# Designing a nanobody against a cupin

Our target is a cupin from Hyphomicrobiales: MIDFLTFAHLADIDLGELSPKPTSFEGDQREAARDLWASEDGRVEIGVWECTPGRFTASRDNNSEICHIVSGRVSLHGADGRVQEVGPGELLVLPLGWKGEWTIHEHTRKLYVLHHKG

Our starting nanobody, numbered sequentially along its chain: DVQLVESGGGLVQPGGSLRLSCAASGRTISLRPIGWFRQAPGKAREFVVAISRSGSTHDAVSLEGRFTISRDNAKNTVYLQINSLRPEDTAVYYCASTISPDYDDADDPDYMHYWGQGTLVTVSS

The predicted pose of the binder on its target:
Amino acid sequence: MIDFLTFAHLADIDLGELSPKPTSFEGDQREAARDLWASEDGRVEIGVWECTPGRFTASRDNNSEICHIVSGRVSLHGADGRVQEVGPGELLVLPLGWKGEWTIHEHTRKLYVLHHKG
Amino acid sequence: DVQLVESGGGLVQPGGSLRLSCAASGRTISLRPIGWFRQAPGKAREFVVAISRSGSTHDAVSLEGRFTISRDNAKNTVYLQINSLRPEDTAVYYCASTISPDYDDADDPDYMHYWGQGTLVTVSS
Repeated sequence: MIDFLTFAHLADIDLGELSPKPTSFEGDQREAARDLWASEDGRVEIGVWECTPGRFTASRDNNSEICHIVSGRVSLHGADGRVQEVGPGELLVLPLGWKGEWTIHEHTRKLYVLHHKG
Repeated sequence: DVQLVESGGGLVQPGGSLRLSCAASGRTISLRPIGWFRQAPGKAREFVVAISRSGSTHDAVSLEGRFTISRDNAKNTVYLQINSLRPEDTAVYYCASTISPDYDDADDPDYMHYWGQGTLVTVSS
């Protein structure tokens, strides 16, 4: 049977233990995440993520990412020096090929959707 | 919850080969990178070989290509093929994965979140 799925309480769902964030370069950041769903072909996945204050690098070499900030406050730093703050209720799209940095201003939780290149 | 379970360890003679398995539950194995690590008695856990989400692999240069990783999505399992075994390969072998959605590598034990229990490989001298 094909049916819909729901995931309640994204702001409060337990994401497990925080662990060191690999690409952090400021603030000794820790992160946690929980996988909620993936498409049958594995090209789309959805999860919830949280991270402590600090800064880290990120690149979308093999996927694009759609993020909804559930709580907290972040800034995105693009390659051209552009900086954009994103907060609760706001949506952010990192297209395939994007490279840059995130600043996490306060403990932040996001819903993420990854669309993986083939 | 995500679980990784290694198997296939045992006693082998020098020059032999062994295939270890890392079976995943609670997650489709191909959604995140998987790495193999090992820890010999009295030594730090060290990187052996990793496979990215896309299927690209890389290994520790000091191991001279004797360690090969592969992934079988139908069985939700990652394998470590160890060839030309030497006494110094005696160690507990672990598979591990990261939770980070923006890190497509598994070559640093400090950044792995999920670890298996380990499987012992002993190479007789």

Every structure and binding outcome here is a computed prediction, and nothing is measured at the bench.

## Trial 1: S100N+Y103F+Y111W

Looking at S100N+Y103F+Y111W, the predicted binding verdict is unfavorable. All three replacements sit in the binder's CDR3 loop. Beforehand, Ser100 hydrogen-bonds to target Glu31, Tyr103 rests on target Pro22, and Tyr111 covers target Pro20 and Pro22. Afterward, the binder cannot be placed reliably, so we have no new contacts to read and no single replacement to blame. We keep the starting design.

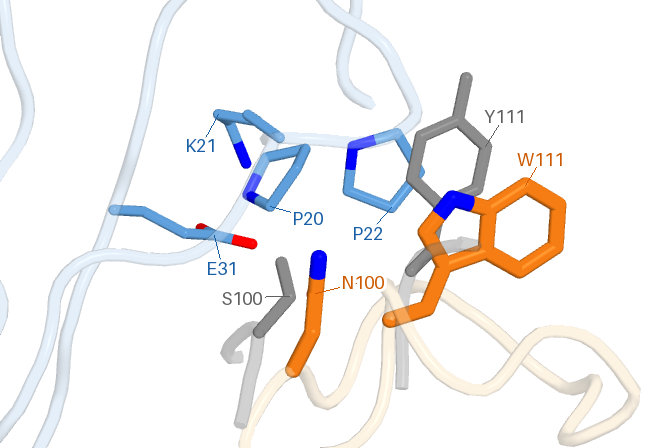
Y111W and S100N near target Pro20, Lys21, Pro22 and Glu31, with old side chains gray, new ones orange and target residues blue. Each close-up shows one of several predicted models, with close polar atoms joined by dashes; only those that persist from model to model count as bonds in the text.

## Trial 2: I99F

I99F probably improves binding, according to the prediction. In CDR3, isoleucine touches Ala32 on a target strand, while phenylalanine also reaches target Ser19, Glu31 and Ala33. The broad ring plausibly covers these small alanines better, enough to offset losing binder Arg32's salt bridge to target Asp35 and binder Ser100's hydrogen bond. This becomes the running best.

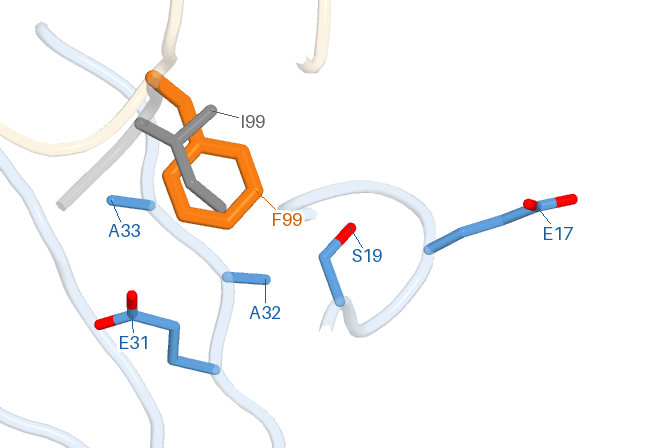
I99F beside target Ser19, Glu31, Ala32 and Ala33.

## Trial 3: L31F

Following L31F, the modelled complex is about equally stable. The binder shifts, and this CDR1 side chain moves from target Asp35 and Glu45 to Gly42, Arg43, His116 and Gly118. Meanwhile, binder Arg53 loses its hydrogen bonds to target Gly42 and His116, so gains and losses may cancel. Leucine stays.

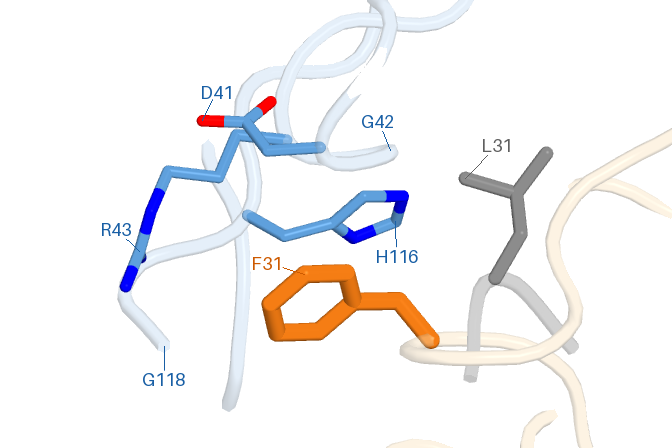
L31F near target Gly42, Arg43, His116 and Gly118, with the old binder laid onto the new pose.

## Trial 4: P101A

Checked in silico, P101A looks like a wash. The CDR3 proline lies against target Tyr112 and Leu114, and the smaller alanine keeps only Leu114 as the binder repositions. Apparently the loop can do without proline's rigid ring, but we gain nothing and leave the running best alone.

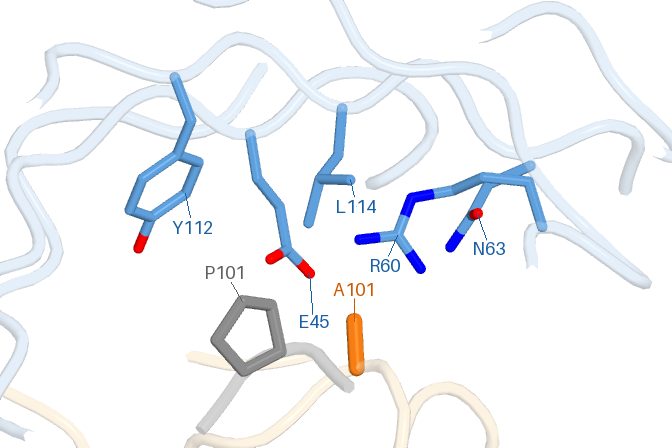
P101A with target Glu45, Tyr112 and Leu114.

## Trial 5: A106G

For A106G, the computed binding outlook is likely neutral. Neither alanine nor glycine at this CDR3 position holds a steady contact with the target. Some contacts fade elsewhere, including binder Phe99's with target Ser19, at no evident cost. We keep alanine.

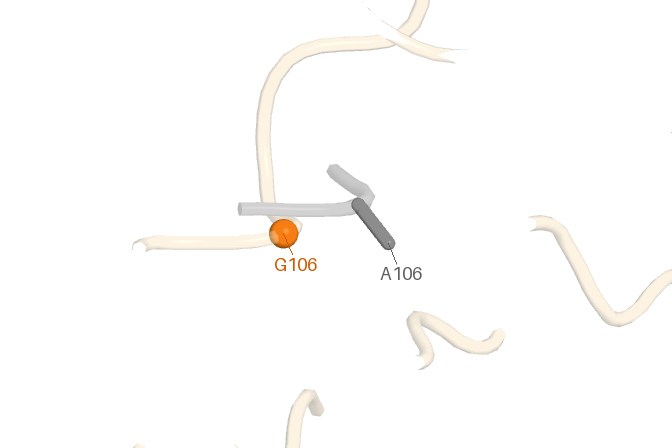
A106G, with no target residue close enough to draw.

## Trial 6: L31F+P101L+D110I

So, L31F+P101L+D110I versus the running best: the variant is predicted to bind tighter. The pose shifts, and binder Phe31 settles against target Gly42, Arg43, His116 and Gly118. In CDR3, Leu101 keeps target Tyr112 but leaves Leu114, and Ile110 reaches target Pro20, where aspartate has no lasting contact.

Binder Ser100 also recovers its hydrogen bond and binder Asp102 pairs with target Lys21, although binder Arg53 lets go of target Gly42 and His116. A nonpolar isoleucine against proline makes chemical sense, but we cannot divide the credit. All three replacements go forward.

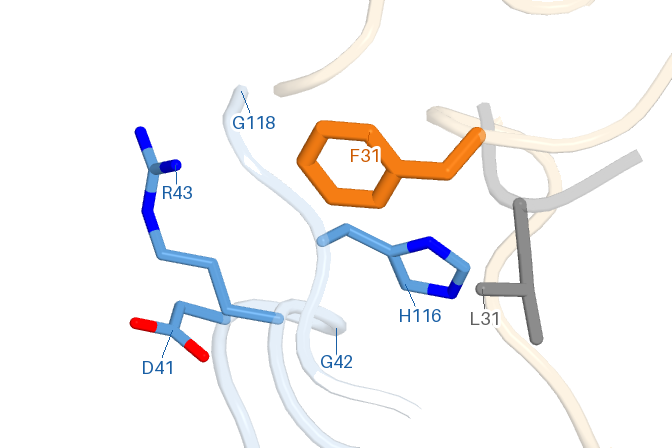
L31F beside target Gly42, Arg43, His116 and Gly118, with the old binder overlaid on the new pose.

## Trial 7: T28Q

Looking at T28Q, the computed verdict is neutral. Threonine and glutamine at this CDR1 position both lean on Gly42 in a target loop. The longer amide finds no new partner, which may be why it adds nothing. Threonine stays.

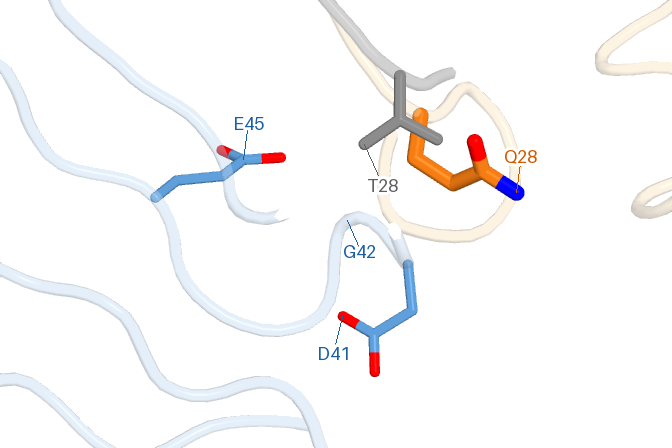
T28Q near target Asp41, Gly42 and Glu45.

## Trial 8: R53K+D102R

R53K+D102R probably impairs binding, and the predicted loss is large. Arg53, in CDR2, only grazes target Asn62. But Asp102, in CDR3, forms salt bridges with target Lys21 and Arg60 and touches target Ala58. With both replaced, no dependable binding arrangement emerges. Putting a positive charge beside two positive partners is the likelier problem, though this pair cannot prove it. We discard both.

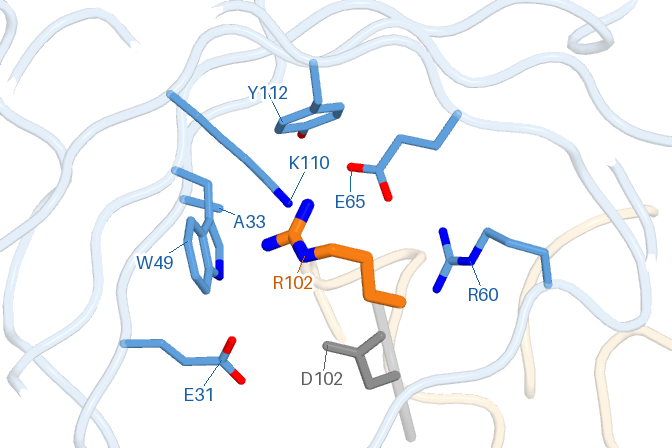
D102R with target Glu31, Trp49, Arg60 and Glu65.

## Trial 9: F99I+D102H+Y111T

Following F99I+D102H+Y111T, the modelled complex is far less stable. In a shifted pose, binder Ile99 loses target Ala33, and binder Thr111 loses target Pro20. Binder His102 gives up the salt bridges, instead hydrogen-bonding to target Glu65 and touching Tyr112 and Leu114. Those new contacts seem a poor exchange for charge pairing and aromatic coverage. The running best stands.

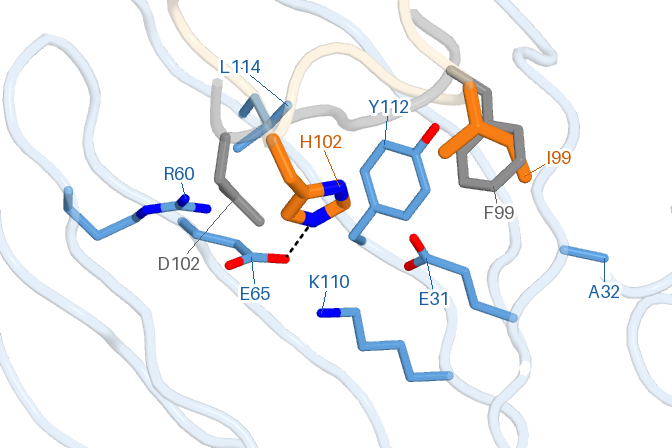
D102H and F99I near target Glu31, Ala32, Glu65 and Tyr112, with the old binder laid onto the new pose.

## Trial 10: S54Q+D102T+Y103L

Checked in silico, S54Q+D102T+Y103L looks like a major downgrade. Ser54, in CDR2, merely brushes target Asn62, so it has little to lose. In CDR3, though, threonine removes the charge facing target Lys21 and Arg60, and leucine removes the ring on target Pro22. Either could matter, but the variant's placement is too uncertain to tell. We keep none of them.

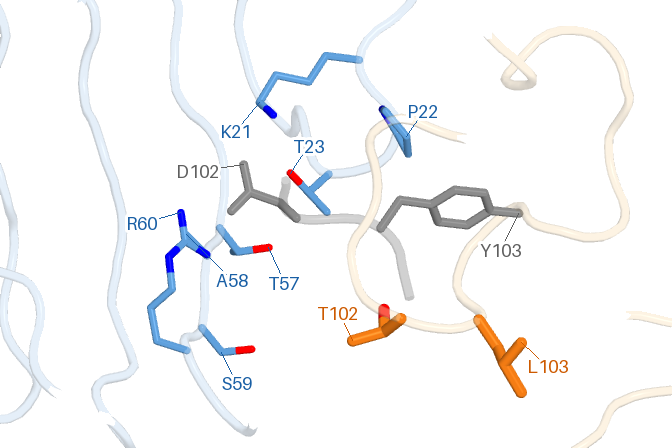
D102T and Y103L near target Lys21, Pro22 and Arg60, with the variant laid onto the earlier pose.

## Trial 11: S100D

For S100D, the predicted binding outlook is likely positive. The CDR3 serine touches target Pro22 and hydrogen-bonds to target Glu31. Aspartate stays against both, giving up that hydrogen bond and adding a salt bridge to target Lys21. Notice that it also brings a negative charge close to Glu31's own. The attraction to lysine apparently outweighs that repulsion, and Asp100 joins the running best.

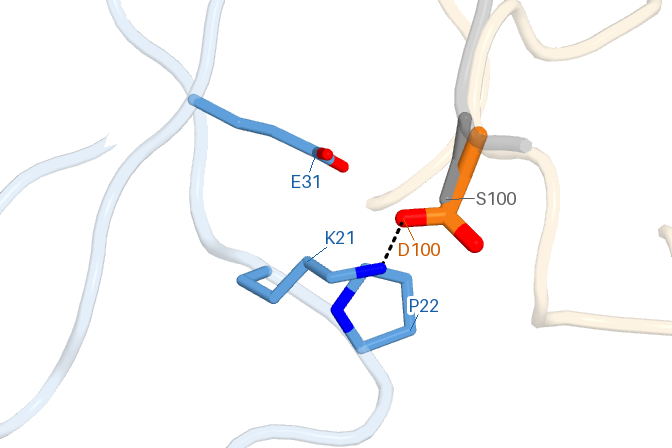
S100D beside target Lys21, Pro22 and Glu31.

## Trial 12: D102R

So, D102R versus the running best: the variant is expected to bind much more weakly. Binder Asp102 bridges target Lys21 and Arg60, nestles against Thr23 and Ala58, and hydrogen-bonds to the backbone of Ser59. With arginine, the prediction settles on no convincing complex. Here the replacement acts alone, so we can assign the damage to it. Presumably a long, positive side chain clashes with a site suited to a short acid. Asp102 stays.

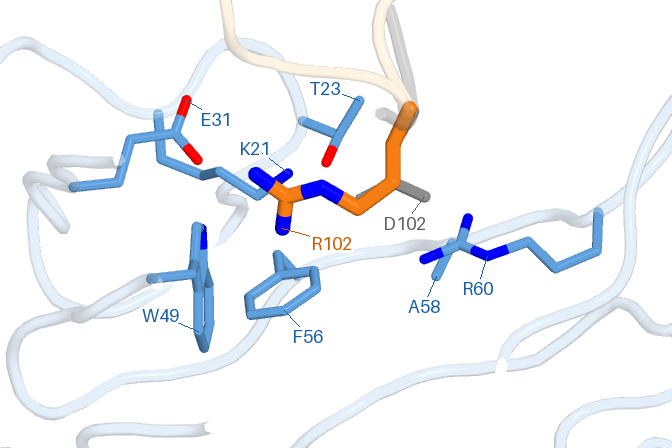
D102R near target Lys21, Thr23, Ala58 and Arg60, with the variant overlaid on the earlier pose.

## Trial 13: R27E+D102Y+Y103S

Looking at R27E+D102Y+Y103S, the predicted verdict is strongly unfavorable. In CDR1, Arg27 pairs with target Asp35, and glutamate reverses that charge. CDR3 loses both its acid between target Lys21 and Arg60 and a ring on target Pro22. Any of these could hurt, and we have no trustworthy new structure to separate them. We set the variant aside.

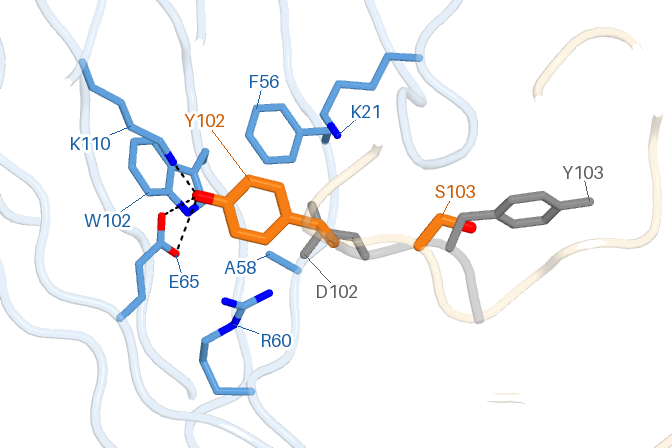
D102Y and Y103S with target Lys21, Phe56, Ala58 and Arg60.

## Trial 14: A106G

A106G, now on the updated running best, probably makes no difference to predicted binding. Again, neither residue engages the target steadily. Elsewhere, binder Asp1 gains a hydrogen bond to the backbone of target Asp35, while nearing its like charge, and binder Arg27 touches target Trp37, with no net benefit. Alanine remains.

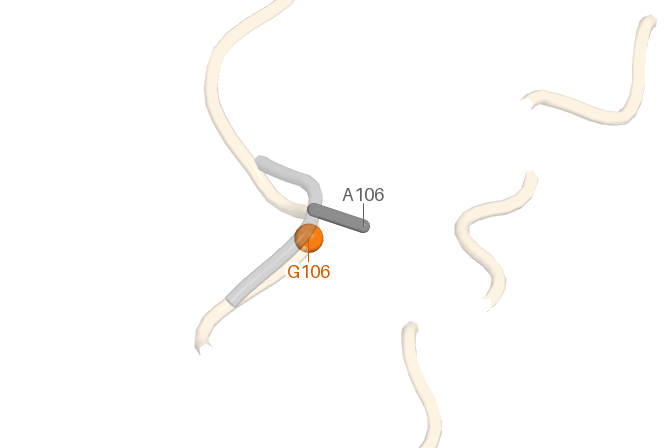
A106G, with no target residue within drawing range.

## Trial 15: D100F+D102S

Following D100F+D102S, the computed complex is much less stable. Both binder aspartates pair with target Lys21, and Asp102 also holds target Arg60. Neither phenylalanine nor serine can make a salt bridge, which may explain why the binder no longer finds a well-defined position. We keep both acids.

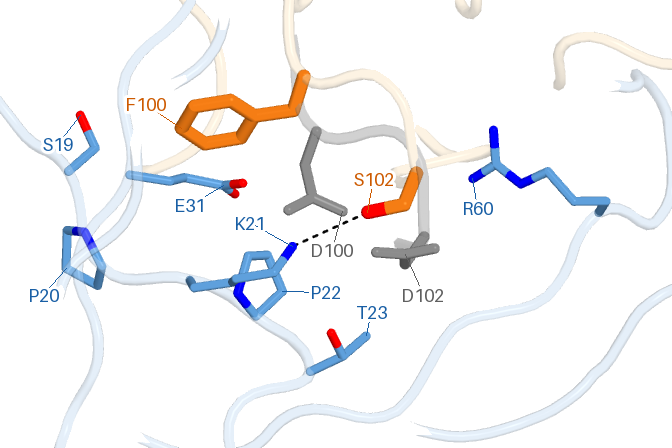
D102S and D100F with target Lys21, Pro22, Glu31 and Arg60.

## Trial 16: D102W+Y111P

Checked in silico, D102W+Y111P looks like a severe downgrade. Bulky, neutral tryptophan replaces the binder's salt-bridging aspartate, while proline removes the aromatic ring over target Pro20 and Pro22 and may distort CDR3. The resulting geometry is unreliable, so these explanations remain inferences. Neither replacement goes forward.

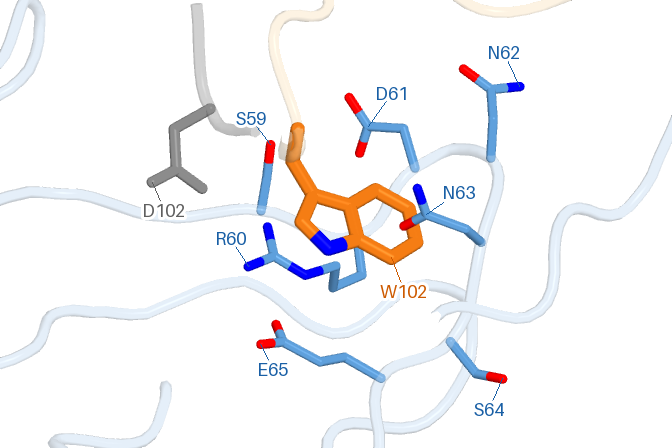
D102W near target Ser59, Arg60, Asp61 and Asn62, with the variant laid onto the earlier pose.

## Trial 17: F31L

For F31L, the modelled binding outlook is likely neutral. Back in CDR1, leucine keeps target His116 but loses Gly42, Arg43 and Gly118. Binder Arg53 gains a salt bridge to target Asp61, and binder His113 a hydrogen bond to target Ser19, perhaps compensating. On its own, then, this exchange makes little difference in either direction. Phenylalanine stays.

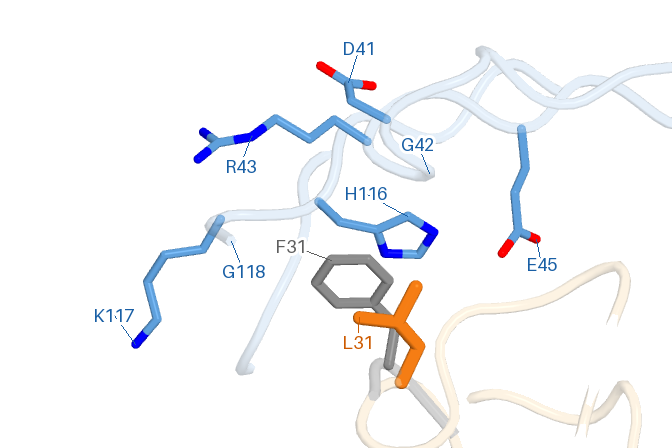
F31L beside target Gly42, Arg43, His116 and Gly118.

## Trial 18: G26L+Y111H

So, G26L+Y111H versus the running best: the variant binds tighter in the prediction. Position 26, in CDR1, has no steady target contact before or after. In CDR3, His111 preserves tyrosine's packing against target Pro20 and Pro22 and adds a hydrogen bond to the Pro20 backbone.

That bond is a tempting explanation, but leucine could also reshape CDR1, where binder Arg27 trades its salt bridge with target Asp35 for contact with target Asp41. We carry both replacements forward.

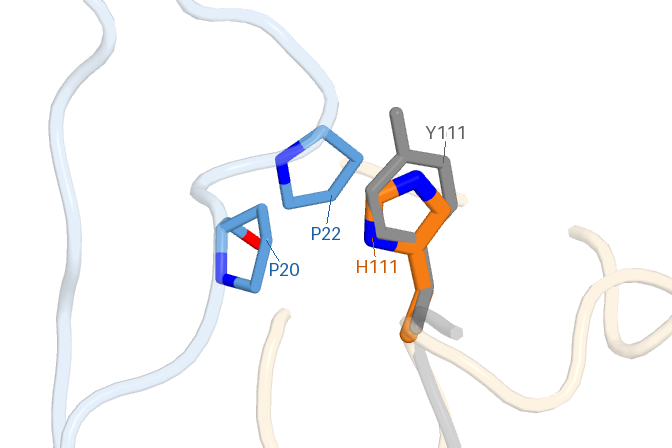
Y111H beside target Pro20 and Pro22.

## What this target wants from a binder

Our overall best carries G26L+L31F+I99F+S100D+P101L+D110I+Y111H. It is predicted to bind far better than the start, with a confidently modelled interface.

Here is its sequence: DVQLVESGGGLVQPGGSLRLSCAASLRTISFRPIGWFRQAPGKAREFVVAISRSGSTHDAVSLEGRFTISRDNAKNTVYLQINSLRPEDTAVYYCASTFDLDYDDADDPIHMHYWGQGTLVTVSS

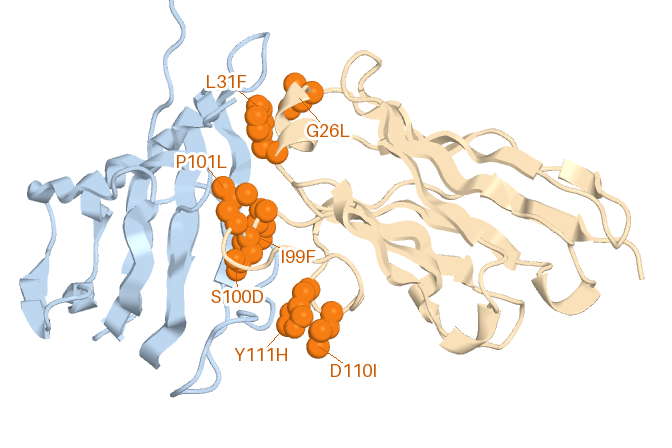
The whole final complex, with the target pale blue, the binder pale orange and side chains that differ from the start as orange spheres.

What should you take away? Above all, the predictions favor short acids in CDR3: Asp102 between target Lys21 and Arg60, supported by Asp100 on the same lysine. They also favor an aromatic ring at binder position 99, spread over target Glu31 to Ala33. Around target Pro20 and Pro22, the favored design offers nonpolar Ile110 and the rings of Tyr103 and His111, though none is tested alone.

There is more freedom elsewhere on the binder. Position 31 accepts leucine or phenylalanine, 28 threonine or glutamine, 101 several nonpolar residues, and 106 alanine or glycine.

What the predictions most discourage is giving up binder Asp102. Arginine there is very damaging by itself, and every combination that removes this aspartate fares far worse than the running best.